The surface this binder covers is made of strands, adjoining loops and a stretch of helix, with aromatic and aliphatic side chains lying among polar and charged ones. It belongs to a methyltransferase domain-containing protein from an unclassified member of Candidatus Gracilibacteria, and the sequence here may be just one domain of that protein.

Target: MTKFFWKYNFSMNQNFLQQYLQKLKKSGIERKIPNISEENAYFIGKVLCDKNPKNILEIGTANGFSALSFHYELLKNTKNPDKIANIFTIEYAWNAHIEATEHFKNCKIKNIFPIWGDAKKILPSLADHFFDVVYIDAMKKEYLDYFLLSLSKTKKDAIFIIDDVEKFAHKMQNFYSFLHEKNIAYQLEKTDLDDSIMIIERKNITL

Starting minibinder, 78 residues: DDDDFWDAFYSFLNGDRSPRSFRDLLDLLDARGDEAERRLPDGSVYRLKASDNFIFIQYTPGPDSDESSIAVLLLNDD

Predicted complex (target, then binder):
């Protein structure tokens, strides 16, 4: 593998990416796309920087705003841009997948890997023990399925970051019941402007 | 030439997955800019993208297929 290729991956100007994200956020508000808030993107970005992951799995690409936001936060805070985390992101909706892919291309980002498909069918084919972080922000009624299917794909010290968990708790009763039944510990983080984010540490899971 | 690359890719997938063959495929991908795409007659698509320690392979079925998309990571260090 050549050093020229990794240097090409990180040639994007931070100012361009910041401006791109601002345009995408404004467009999302106008189109009523339920993107994460700036406060949640910043909070999750800080969690990611503290974790210093190599590989991140996102379930729910939507139009790509969160993946780009996470990349931007990692890029701002990295001491080693040659080793910035990869983001693998799964989207069910074709039109959203195509839009997100175009945004990643426009920003010249080489370490975001958009995947079109049903996450429940994609996850089994991914590498075992590969991901340091799993971010879930997709169909609420399937969160338990996503969580269970991704367990074997994570490293022992991985974390799960799960969005929208209090506002939509009524749509994920099976997920909460499973966590309770298996005594799986989790942390809830509330924000002033958005729903709660759940954090689960893989090391606390004994199944 | 392009056929030679895709023949090497299919041979790798179907049989010879040695560390040498993995490095050979990485070198062929590097010569193509670390990306490759092939659309098949039935409308399905293979997309390959290389990184330092893995090859990412995506298969997207054609519009008339009931198959599911597949995403595979082939690791250098296994």
């Amino acid at each position: 593998m050549t050093k020229f290729f990794w240097k090409y991956n990180f040639s994007m100007n931070q100012n361009f990416l910041q401006q791109y994200l601002q345009k995408l956020k404004k467009s999302g508000i106008e189109r009523k796309i339920p993107n994460i808030s700036e406060e949640n993107a910043y909070f999750i970005g800080k969690v990611l920087c503290d974790k210093n992951p190599k590989n991140i799995l996102e379930i729910g690409t939507a139009n790509g705003f969160s993946a780009l936001s996470f990349h931007y936060e990692l890029l701002k805070n990295t001491k080693n841009p040659d080793k910035i985390a990869n983001i693998f992101t799964i989207e069910y909706a074709w039109n959203a997948h195509i839009e997100a892919t175009e945004h990643f291309k426009n920003c010249k980002i080489k370490n975001i890997f958009p995947i079109w498909g049903d996450a429940k069918k994609i996850l089994p084919s991914l590498a075992d023990h590969f991901f340091d972080v799993v971010y879930i922000d997709a169909m609420k009624k399937e969160y338990l399925d996503y969580f269970l299917l991704s367990l074997s794909k994570t490293k022992k010290d991985a974390i799960f970051i799960i969005d929208d968990v209090e506002k939509f708790a009524h749509k994920m009763q099976n997920f909460y019941s499973f966590l309770h039944e298996k005594n799986i510990a989790y942390q809830l983080e509330k924000t002033d402007l958005d729903d709660s984010i759940m954090i689960i540490e893989r090391k606390n899971i004994t199944l | 030439d392009d056929d030679d690359f895709w023949d090497a890719f299919y041979s790798f997938l179907n049989g010879d997955r040695s560390p040498r063959s993995f490095r050979d495929l990485l070198d062929l991908l590097d010569a193509r800019g670390d990306e490759a795409e092939r659309r098949l007659p039935d409308g399905s698509v293979y997309r390959l993208k290389a990184s330092d320690n893995f090859i990412f392979i995506q298969y997207t079925p054609g519009p008339d297929s009931d198959e599911s998309s597949i995403a595979v990571l082939l690791l250098n260090d296994d």

Every structure and every change in binding described here is computed, not measured.

At the start, the binder's Phe54 and Phe56, on its third strand, rest against the target's Phe88 and Phe113. On the binder's fourth strand, Ala71 meets the target's Ile115 and Ile122, while Leu73 and Leu75 meet the target's Ala127 and Phe130. Each candidate carries one or more swaps in the binder and is compared with the baseline, the best design up to that point.

Is binding to the target diminished in the Glu35 to Phe candidate?

Prediction: Yes, diminished. Glu35, on the binder's first strand, has no steady contact with the target, and with Phe there the complex has no reliable arrangement. Replacing a charge with a greasy ring might disturb the binder itself, but no lost contact accounts for the result. The starting design remains the baseline.

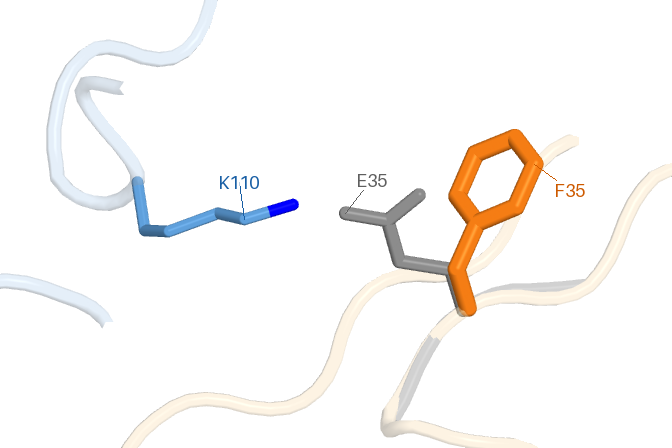
Glu35 to Phe, overlaid on the earlier pose near the target's Lys110, with the old side chain gray, the new one orange and the target blue. These views use one predicted model apiece and draw its polar contacts as dashes; the text counts only contacts that most of the models share.

Assume Phe56 to Leu is introduced. Is binding expected to drop?

Prediction: No, it rises. From the third strand, Phe56 lies against the target's Phe88, Phe113 and Ile115. Leu gives up Phe88 but holds the others, and the binder's Gln58 now reaches Ile115 too. A smaller side chain that is still hydrophobic may let this strand sit more comfortably. Leu56 joins the baseline.

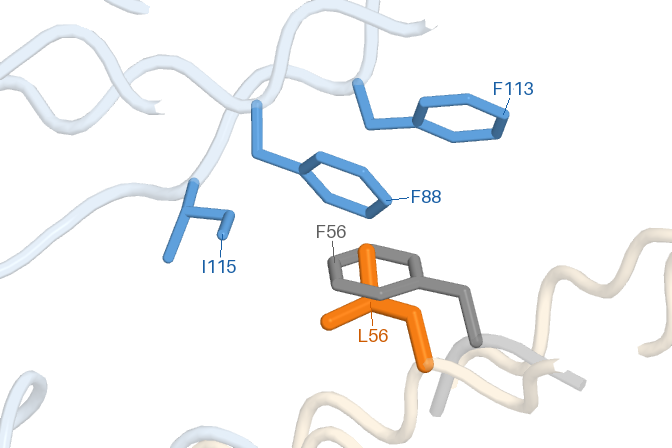
Phe56 to Leu, with the target's Phe88, Phe113 and Ile115.

Can you tell whether Ala71 to Val improves or worsens binding?

Prediction: It worsens it. In this baseline, Ala71 on the fourth strand makes no lasting contact. Val touches the target's Ile115 and Ile122, and its backbone hydrogen-bonds to Ser125, but the binder shifts on the target. The branched side chain may be making room for itself at the expense of the overall fit. Ala71 stays.

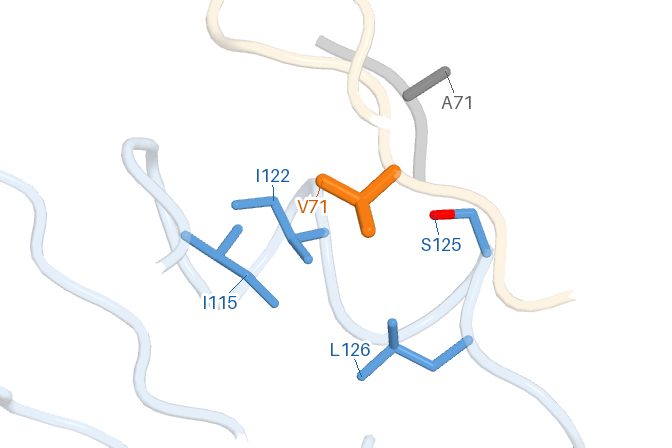
Ala71 to Val, with the old binder overlaid on the new pose beside the target's Ile115, Ile122, Ser125 and Leu126.

Rank Asn76 to Trp against the baseline: which binds more strongly?

Prediction: The baseline does. Position 76 lies in the loop after the fourth strand, and neither residue settles against the target. The large ring finds no partner, though the contacts do not show why it does harm. Asn76 is retained.

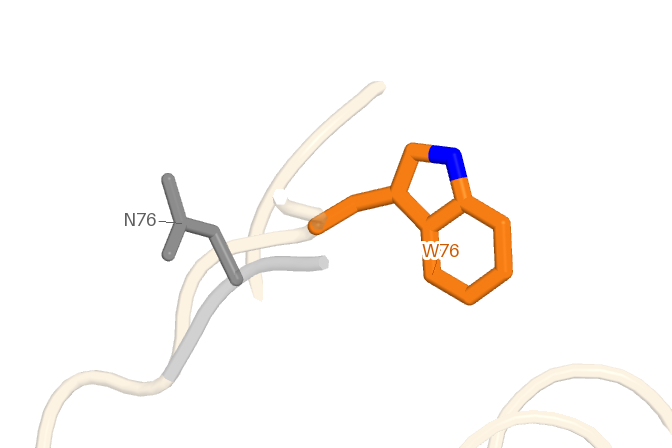
Asn76 to Trp, with the old binder overlaid on the new pose and no target residue near enough to draw.

Pick the word for binding after Asp34 to Phe: stronger or weaker?

Prediction: Weaker, by a wide margin. Asp34 sits in a binder loop with no steady hold on the target, yet the Phe version cannot be placed with confidence. Any cause is presumably indirect, and the baseline is unchanged.

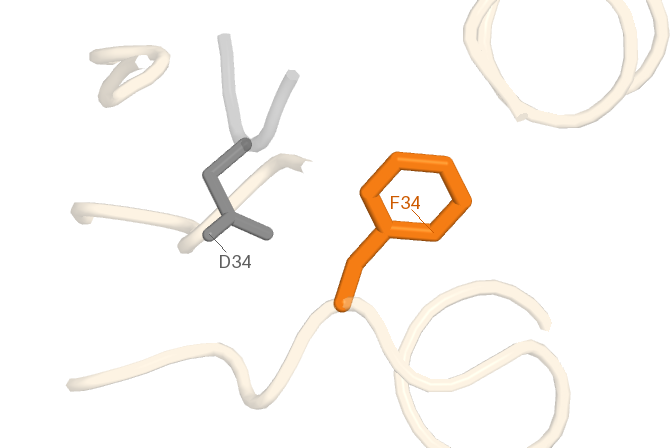
Asp34 to Phe, overlaid on the earlier pose, with no target residue in range.

Is binding diminished when Lys49 to Arg comes together with Asn53 to Asp?

Prediction: No, it is enhanced. On the second strand, Lys49 leans on the target's Phe113. Arg keeps that contact and adds hydrogen bonds to the backbone of Lys110 and Ile112, as suits a guanidinium group with several donors. In the nearby loop, Asn53 only grazes the target's Phe130, whereas Asp forms a salt bridge with the target's Lys54. Either swap or both could supply the gain, and both are carried forward.

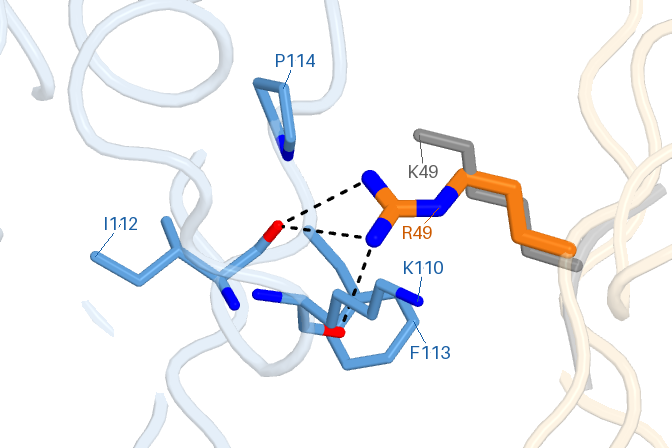
Lys49 to Arg, with the target's Lys110, Ile112, Phe113 and Pro114.

Suppose Phe54 to His, Gln58 to Asn and Leu75 to Phe are made at once. Is binding expected to drop?

Prediction: Yes, steeply. In the baseline, the binder's Phe54 lies against the target's Asn86, Phe88 and Phe113. Gln58 hydrogen-bonds to the backbone of the target's Pro114 and touches Ile115, while Leu75 covers Ala127 and Phe130. The candidate has no dependable pose. His is more polar than Phe, Asn has less reach than Gln, and Phe is bulkier than Leu, so any of them could be responsible. None is kept.

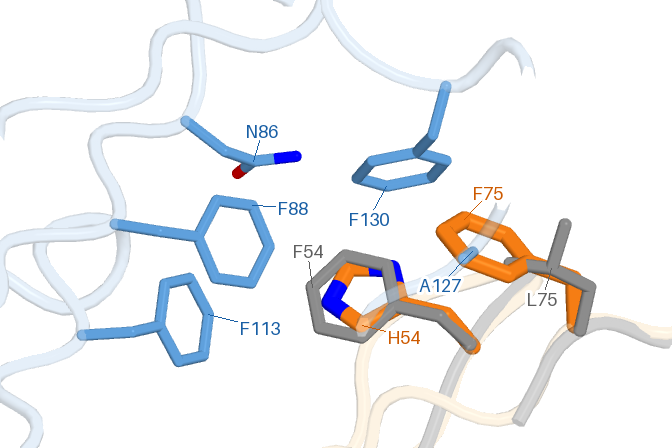
Phe54 to His and Leu75 to Phe, overlaid on the earlier pose with the target's Asn86, Phe88, Phe113, Ala127 and Phe130.

With Arg49 and Asp53 now in place, does Ala71 to Val improve or worsen binding?

Prediction: It worsens it. Here Ala71 already touches the target's Ile115 and Ile122 and makes the backbone hydrogen bond to Ser125. Val has the same partners, while the binder's Gln58 loses Ile115. Its poorer showing in both settings suggests that the space beside the target's helix suits a small side chain. The baseline keeps Ala.

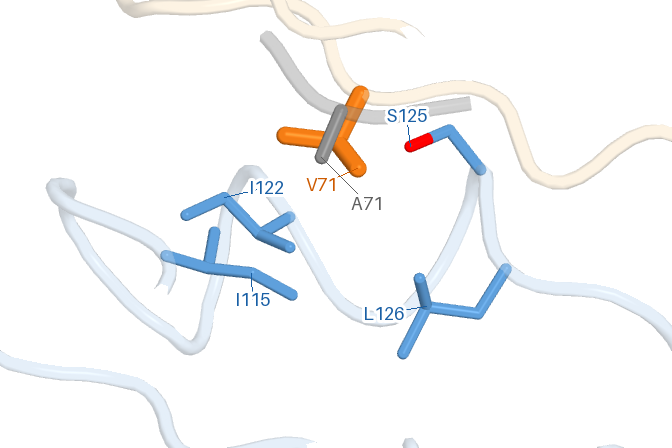
Ala71 to Val, with the target's Ile115, Ile122, Ser125 and Leu126.

Which binds more strongly, the baseline or a candidate with Leu75 to Ser and Asp78 to Ser?

Prediction: The candidate appears stronger. Leu75 on the fourth strand touches the target's Ala127 and Phe130, and Ser retains only Phe130. Position 78, at the binder's tail, has no steady partner before or after. The binder's Ala71 loses the target's Ile115, but Leu73 gains a backbone-to-backbone hydrogen bond with Ala127. Less bulk at 75 may let the main chains approach, although removing the charge at 78 could also matter. Both serines enter the baseline.

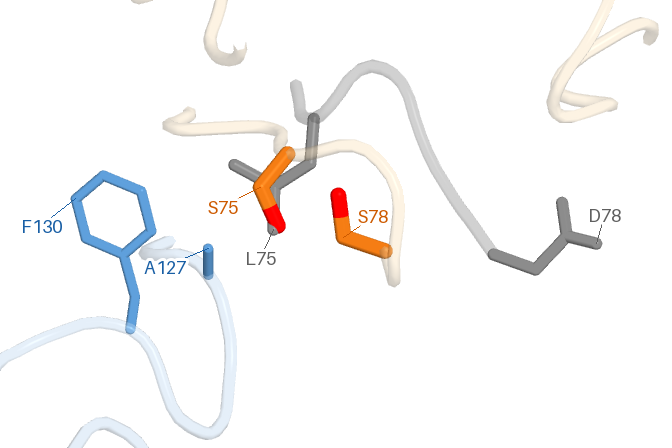
Leu75 to Ser and Asp78 to Ser, with the target's Ala127 and Phe130.

Stronger or weaker: which describes binding with Ser51 to Arg, Ile70 to Phe and Leu74 to Ala?

Prediction: Stronger. Ser51 on the second strand has no regular contact, but Arg reaches the target's Phe113 and hydrogen-bonds to the backbone of Lys110. On the fourth strand, Ile70 just brushes the target's Ile122, and Phe70 lets even that go. Neither Leu nor Ala at 74 engages the target.

Elsewhere, the binder's Thr60 gains the target's Trp94, and Pro61 gains Trp116. The binder's Arg49 loses its bonds to Lys110 and Ile112, and Ser68 its bond to the target's Lys121. Arg51 is the most visible addition, but its share cannot be separated from the rest. All three swaps are adopted.

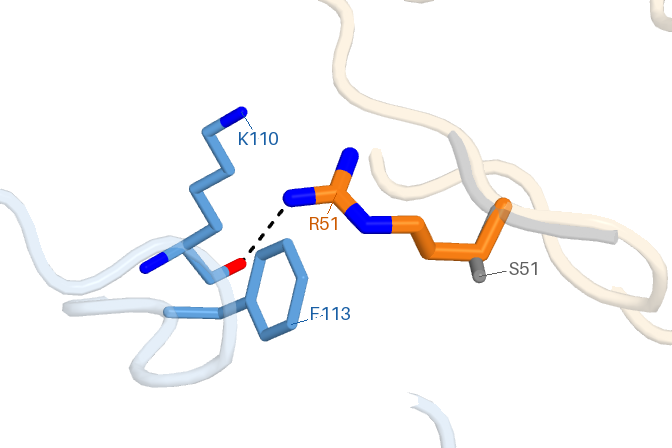
Ser51 to Arg, with the target's Lys110 and Phe113.

Does Pro61 to Leu diminish binding?

Prediction: Yes, greatly. Pro61, in the loop after the third strand, rests on the target's Trp116. With Leu, no trustworthy pose emerges. Leu is hydrophobic too, so the missing feature may be proline's compact shape or its restraint on the backbone. Pro61 stays.

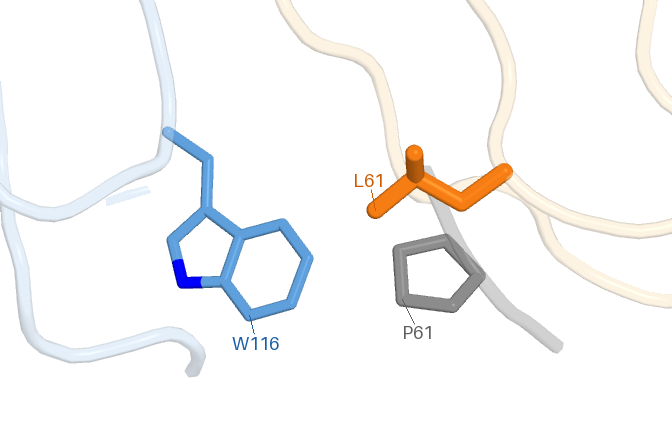
Pro61 to Leu, with the target's Trp116.

Assume Arg49 to Lys and Asp53 to Glu are introduced together. Is binding expected to fall?

Prediction: Yes, sharply. Arg49 by now touches the target's Phe113 and hydrogen-bonds to the backbone of Pro114, and Lys keeps only the Phe113 contact. Glu53 preserves the salt bridge to the target's Lys54, while the binder's Pro61 comes off Trp116. Both charges are conserved, which suggests that length and hydrogen-bond geometry matter at one or both positions. The baseline stands.

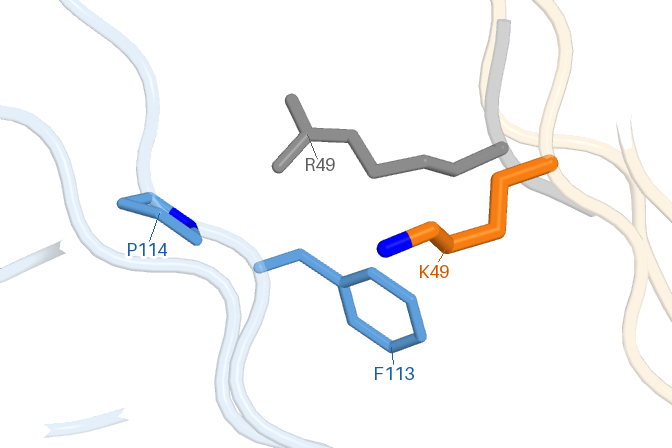
Arg49 to Lys, with the target's Phe113 and Pro114.

Can you tell whether Leu56 to Glu, Ser69 to Val and Leu73 to Gln together improve or worsen binding?

Prediction: They worsen it severely. In the baseline, Leu56 covers the target's Phe113 and Ile115, and the loop residue Ser69 touches Trp116. Leu73 nestles among the target's Phe88, Leu126, Ala127, Phe130 and Phe131, with its backbone bonded to those of Ser125 and Ala127. The candidate finds no convincing placement. Putting polar groups against these oily surfaces is a likely cause, though Val69 may contribute. All three swaps are dropped.

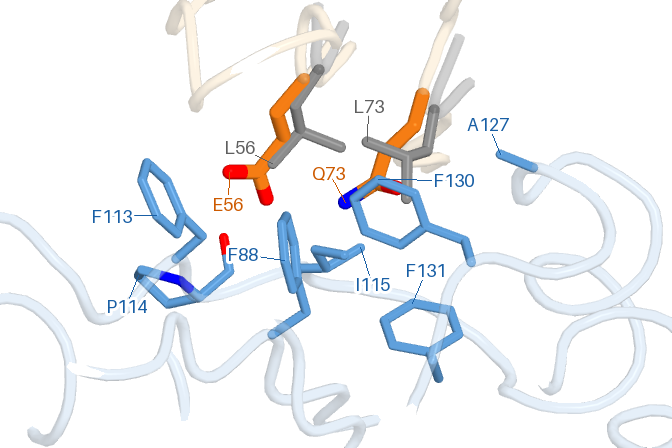
Leu73 to Gln and Leu56 to Glu, overlaid on the earlier pose with target residues including Phe88, Phe113, Ile115, Phe130 and Phe131.

Rank the pairing of Leu56 to Lys and Gln58 to Glu against the baseline: which binds more strongly?

Prediction: The baseline, by far. Like Leu, Lys56 lies on the target's Phe113 and Ile115, and it adds a hydrogen bond to the backbone of Pro114. Gln58 hydrogen-bonds to the backbone of the target's Trp116, whereas Glu only skims Pro114, Ile115 and Trp116. The binder's Arg49 regains its bonds to Lys110 and Ile112, and Arg51 trades Lys110 for Asn86, but the Asp53 salt bridge and the Pro61 contact disappear. Partly burying a charge at 56, losing the amide donor at 58, or both may outweigh the new bonds. Neither swap is taken up.

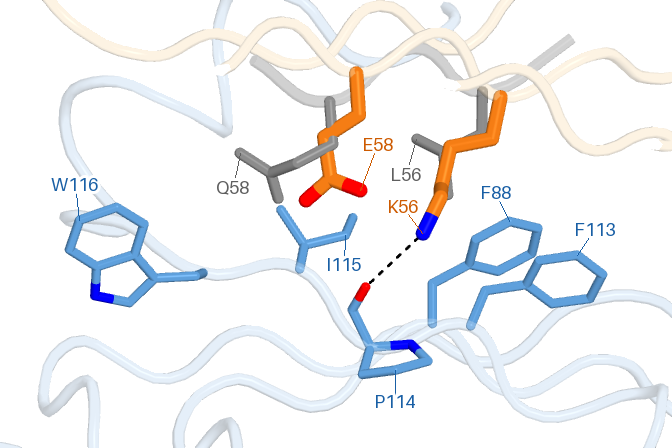
Leu56 to Lys and Gln58 to Glu, with the target's Phe88, Phe113, Pro114, Ile115 and Trp116.

Choose a word for binding after Leu26 to Arg: stronger or weaker?

Prediction: Neither; it is about equal. Position 26 is on the binder's second helix, and neither side chain engages the target, which fits the lack of effect. Leu26 remains.

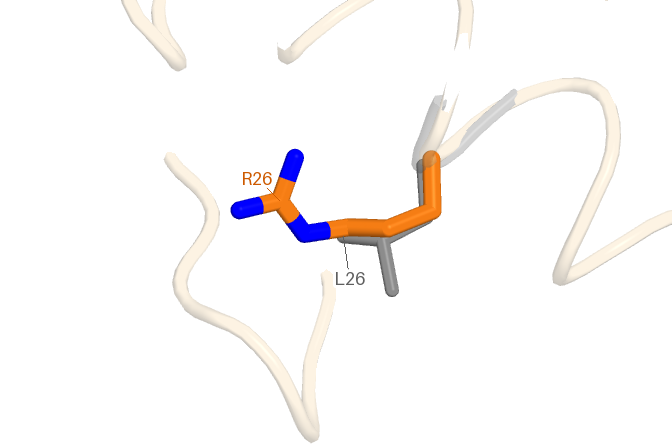
Leu26 to Arg, with no target residue close enough to show.

On the present baseline, is binding diminished by Asp34 to Phe?

Prediction: No, it is enhanced. Neither residue at this loop position makes steady contact, and the binder's Pro61 even loses the target's Trp116, so the contacts do not explain the gain. The same swap fared far worse on an earlier baseline, a sign that its predicted effect depends on the rest of the sequence. Phe34 is carried forward.

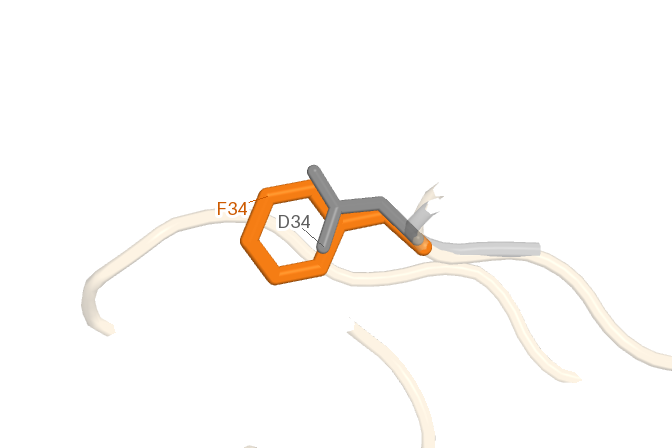
Asp34 to Phe, with no target residue near enough to appear.

Suppose Asp4 to Ala is introduced. Is binding expected to drop?

Prediction: No, it stays about level. Position 4 lies in the binder's first helix, where neither Asp nor Ala has a steady target partner. The baseline keeps Asp4.

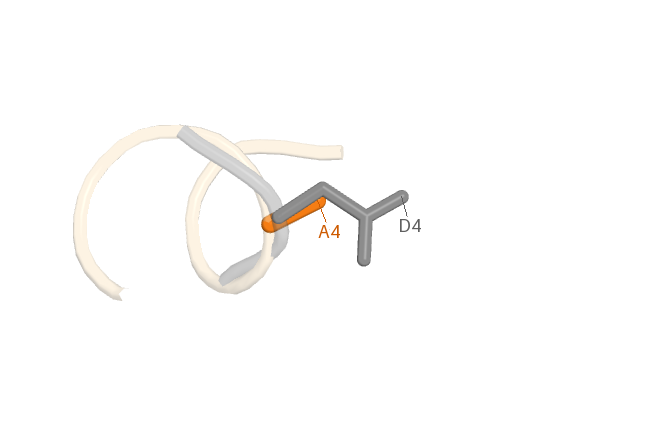
Asp4 to Ala, with no target residue within drawing distance.

The best design overall carries Phe34, Arg49, Arg51, Asp53, Leu56, Phe70, Ala74, Ser75 and Ser78. It is predicted to bind far better than the starting design, and its interface is modelled with confidence.

Final minibinder: DDDDFWDAFYSFLNGDRSPRSFRDLLDLLDARGFEAERRLPDGSVYRLRARDDFILIQYTPGPDSDESSFAVLASNDS

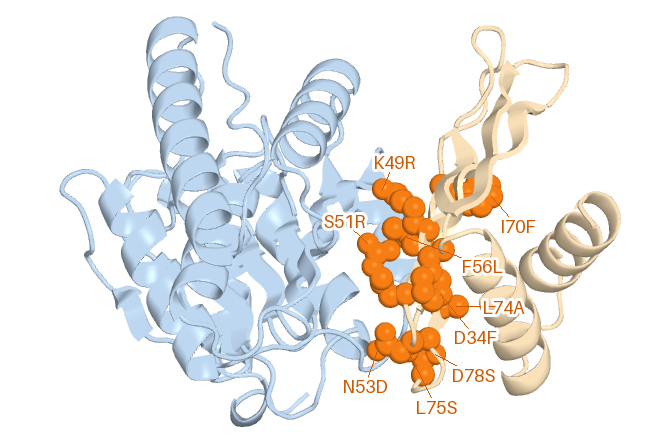
The whole final complex, with the target pale blue, the binder pale orange and the side chains that differ from the start as orange spheres.

For this target, the predictions favor a hydrophobic center presented on the binder's strands. The binder's Phe54 covers the target's Phe88, Phe113 and Phe130. Leu56, preferred over Phe, covers Phe113 and Ile115. Leu73 sits among Phe88, Leu126, Phe130 and Phe131 while pairing its backbone with Ser125 and Ala127. Small side chains suit the neighboring binder positions: Ala71 against the target's Ile122 and, on evidence from a paired swap, Ser75 against Phe130.

Around that center, the favored designs use polar groups of the right reach. The binder's Arg49 and Arg51 lie on the target's Phe113 and bond to the backbone of Pro114 and Lys110 respectively, and Asp53 pairs with the target's Lys54. The binder's Gln58 and Ser69 bond to the backbone of Trp116, with Thr60 against that residue, and Ser68 bonds to the target's Lys121. Pro is favored over Leu at 61, even though its own contact comes and goes.

The predictions argue against Val at 71 and Trp at 76. They also disfavor polar or charged replacements at 54, 56 and 73, Asn or Glu at 58, and the pairing of Lys49 with Glu53, though all of these come from combined swaps. Positions without target contacts, such as 34, are best judged afresh in each new sequence.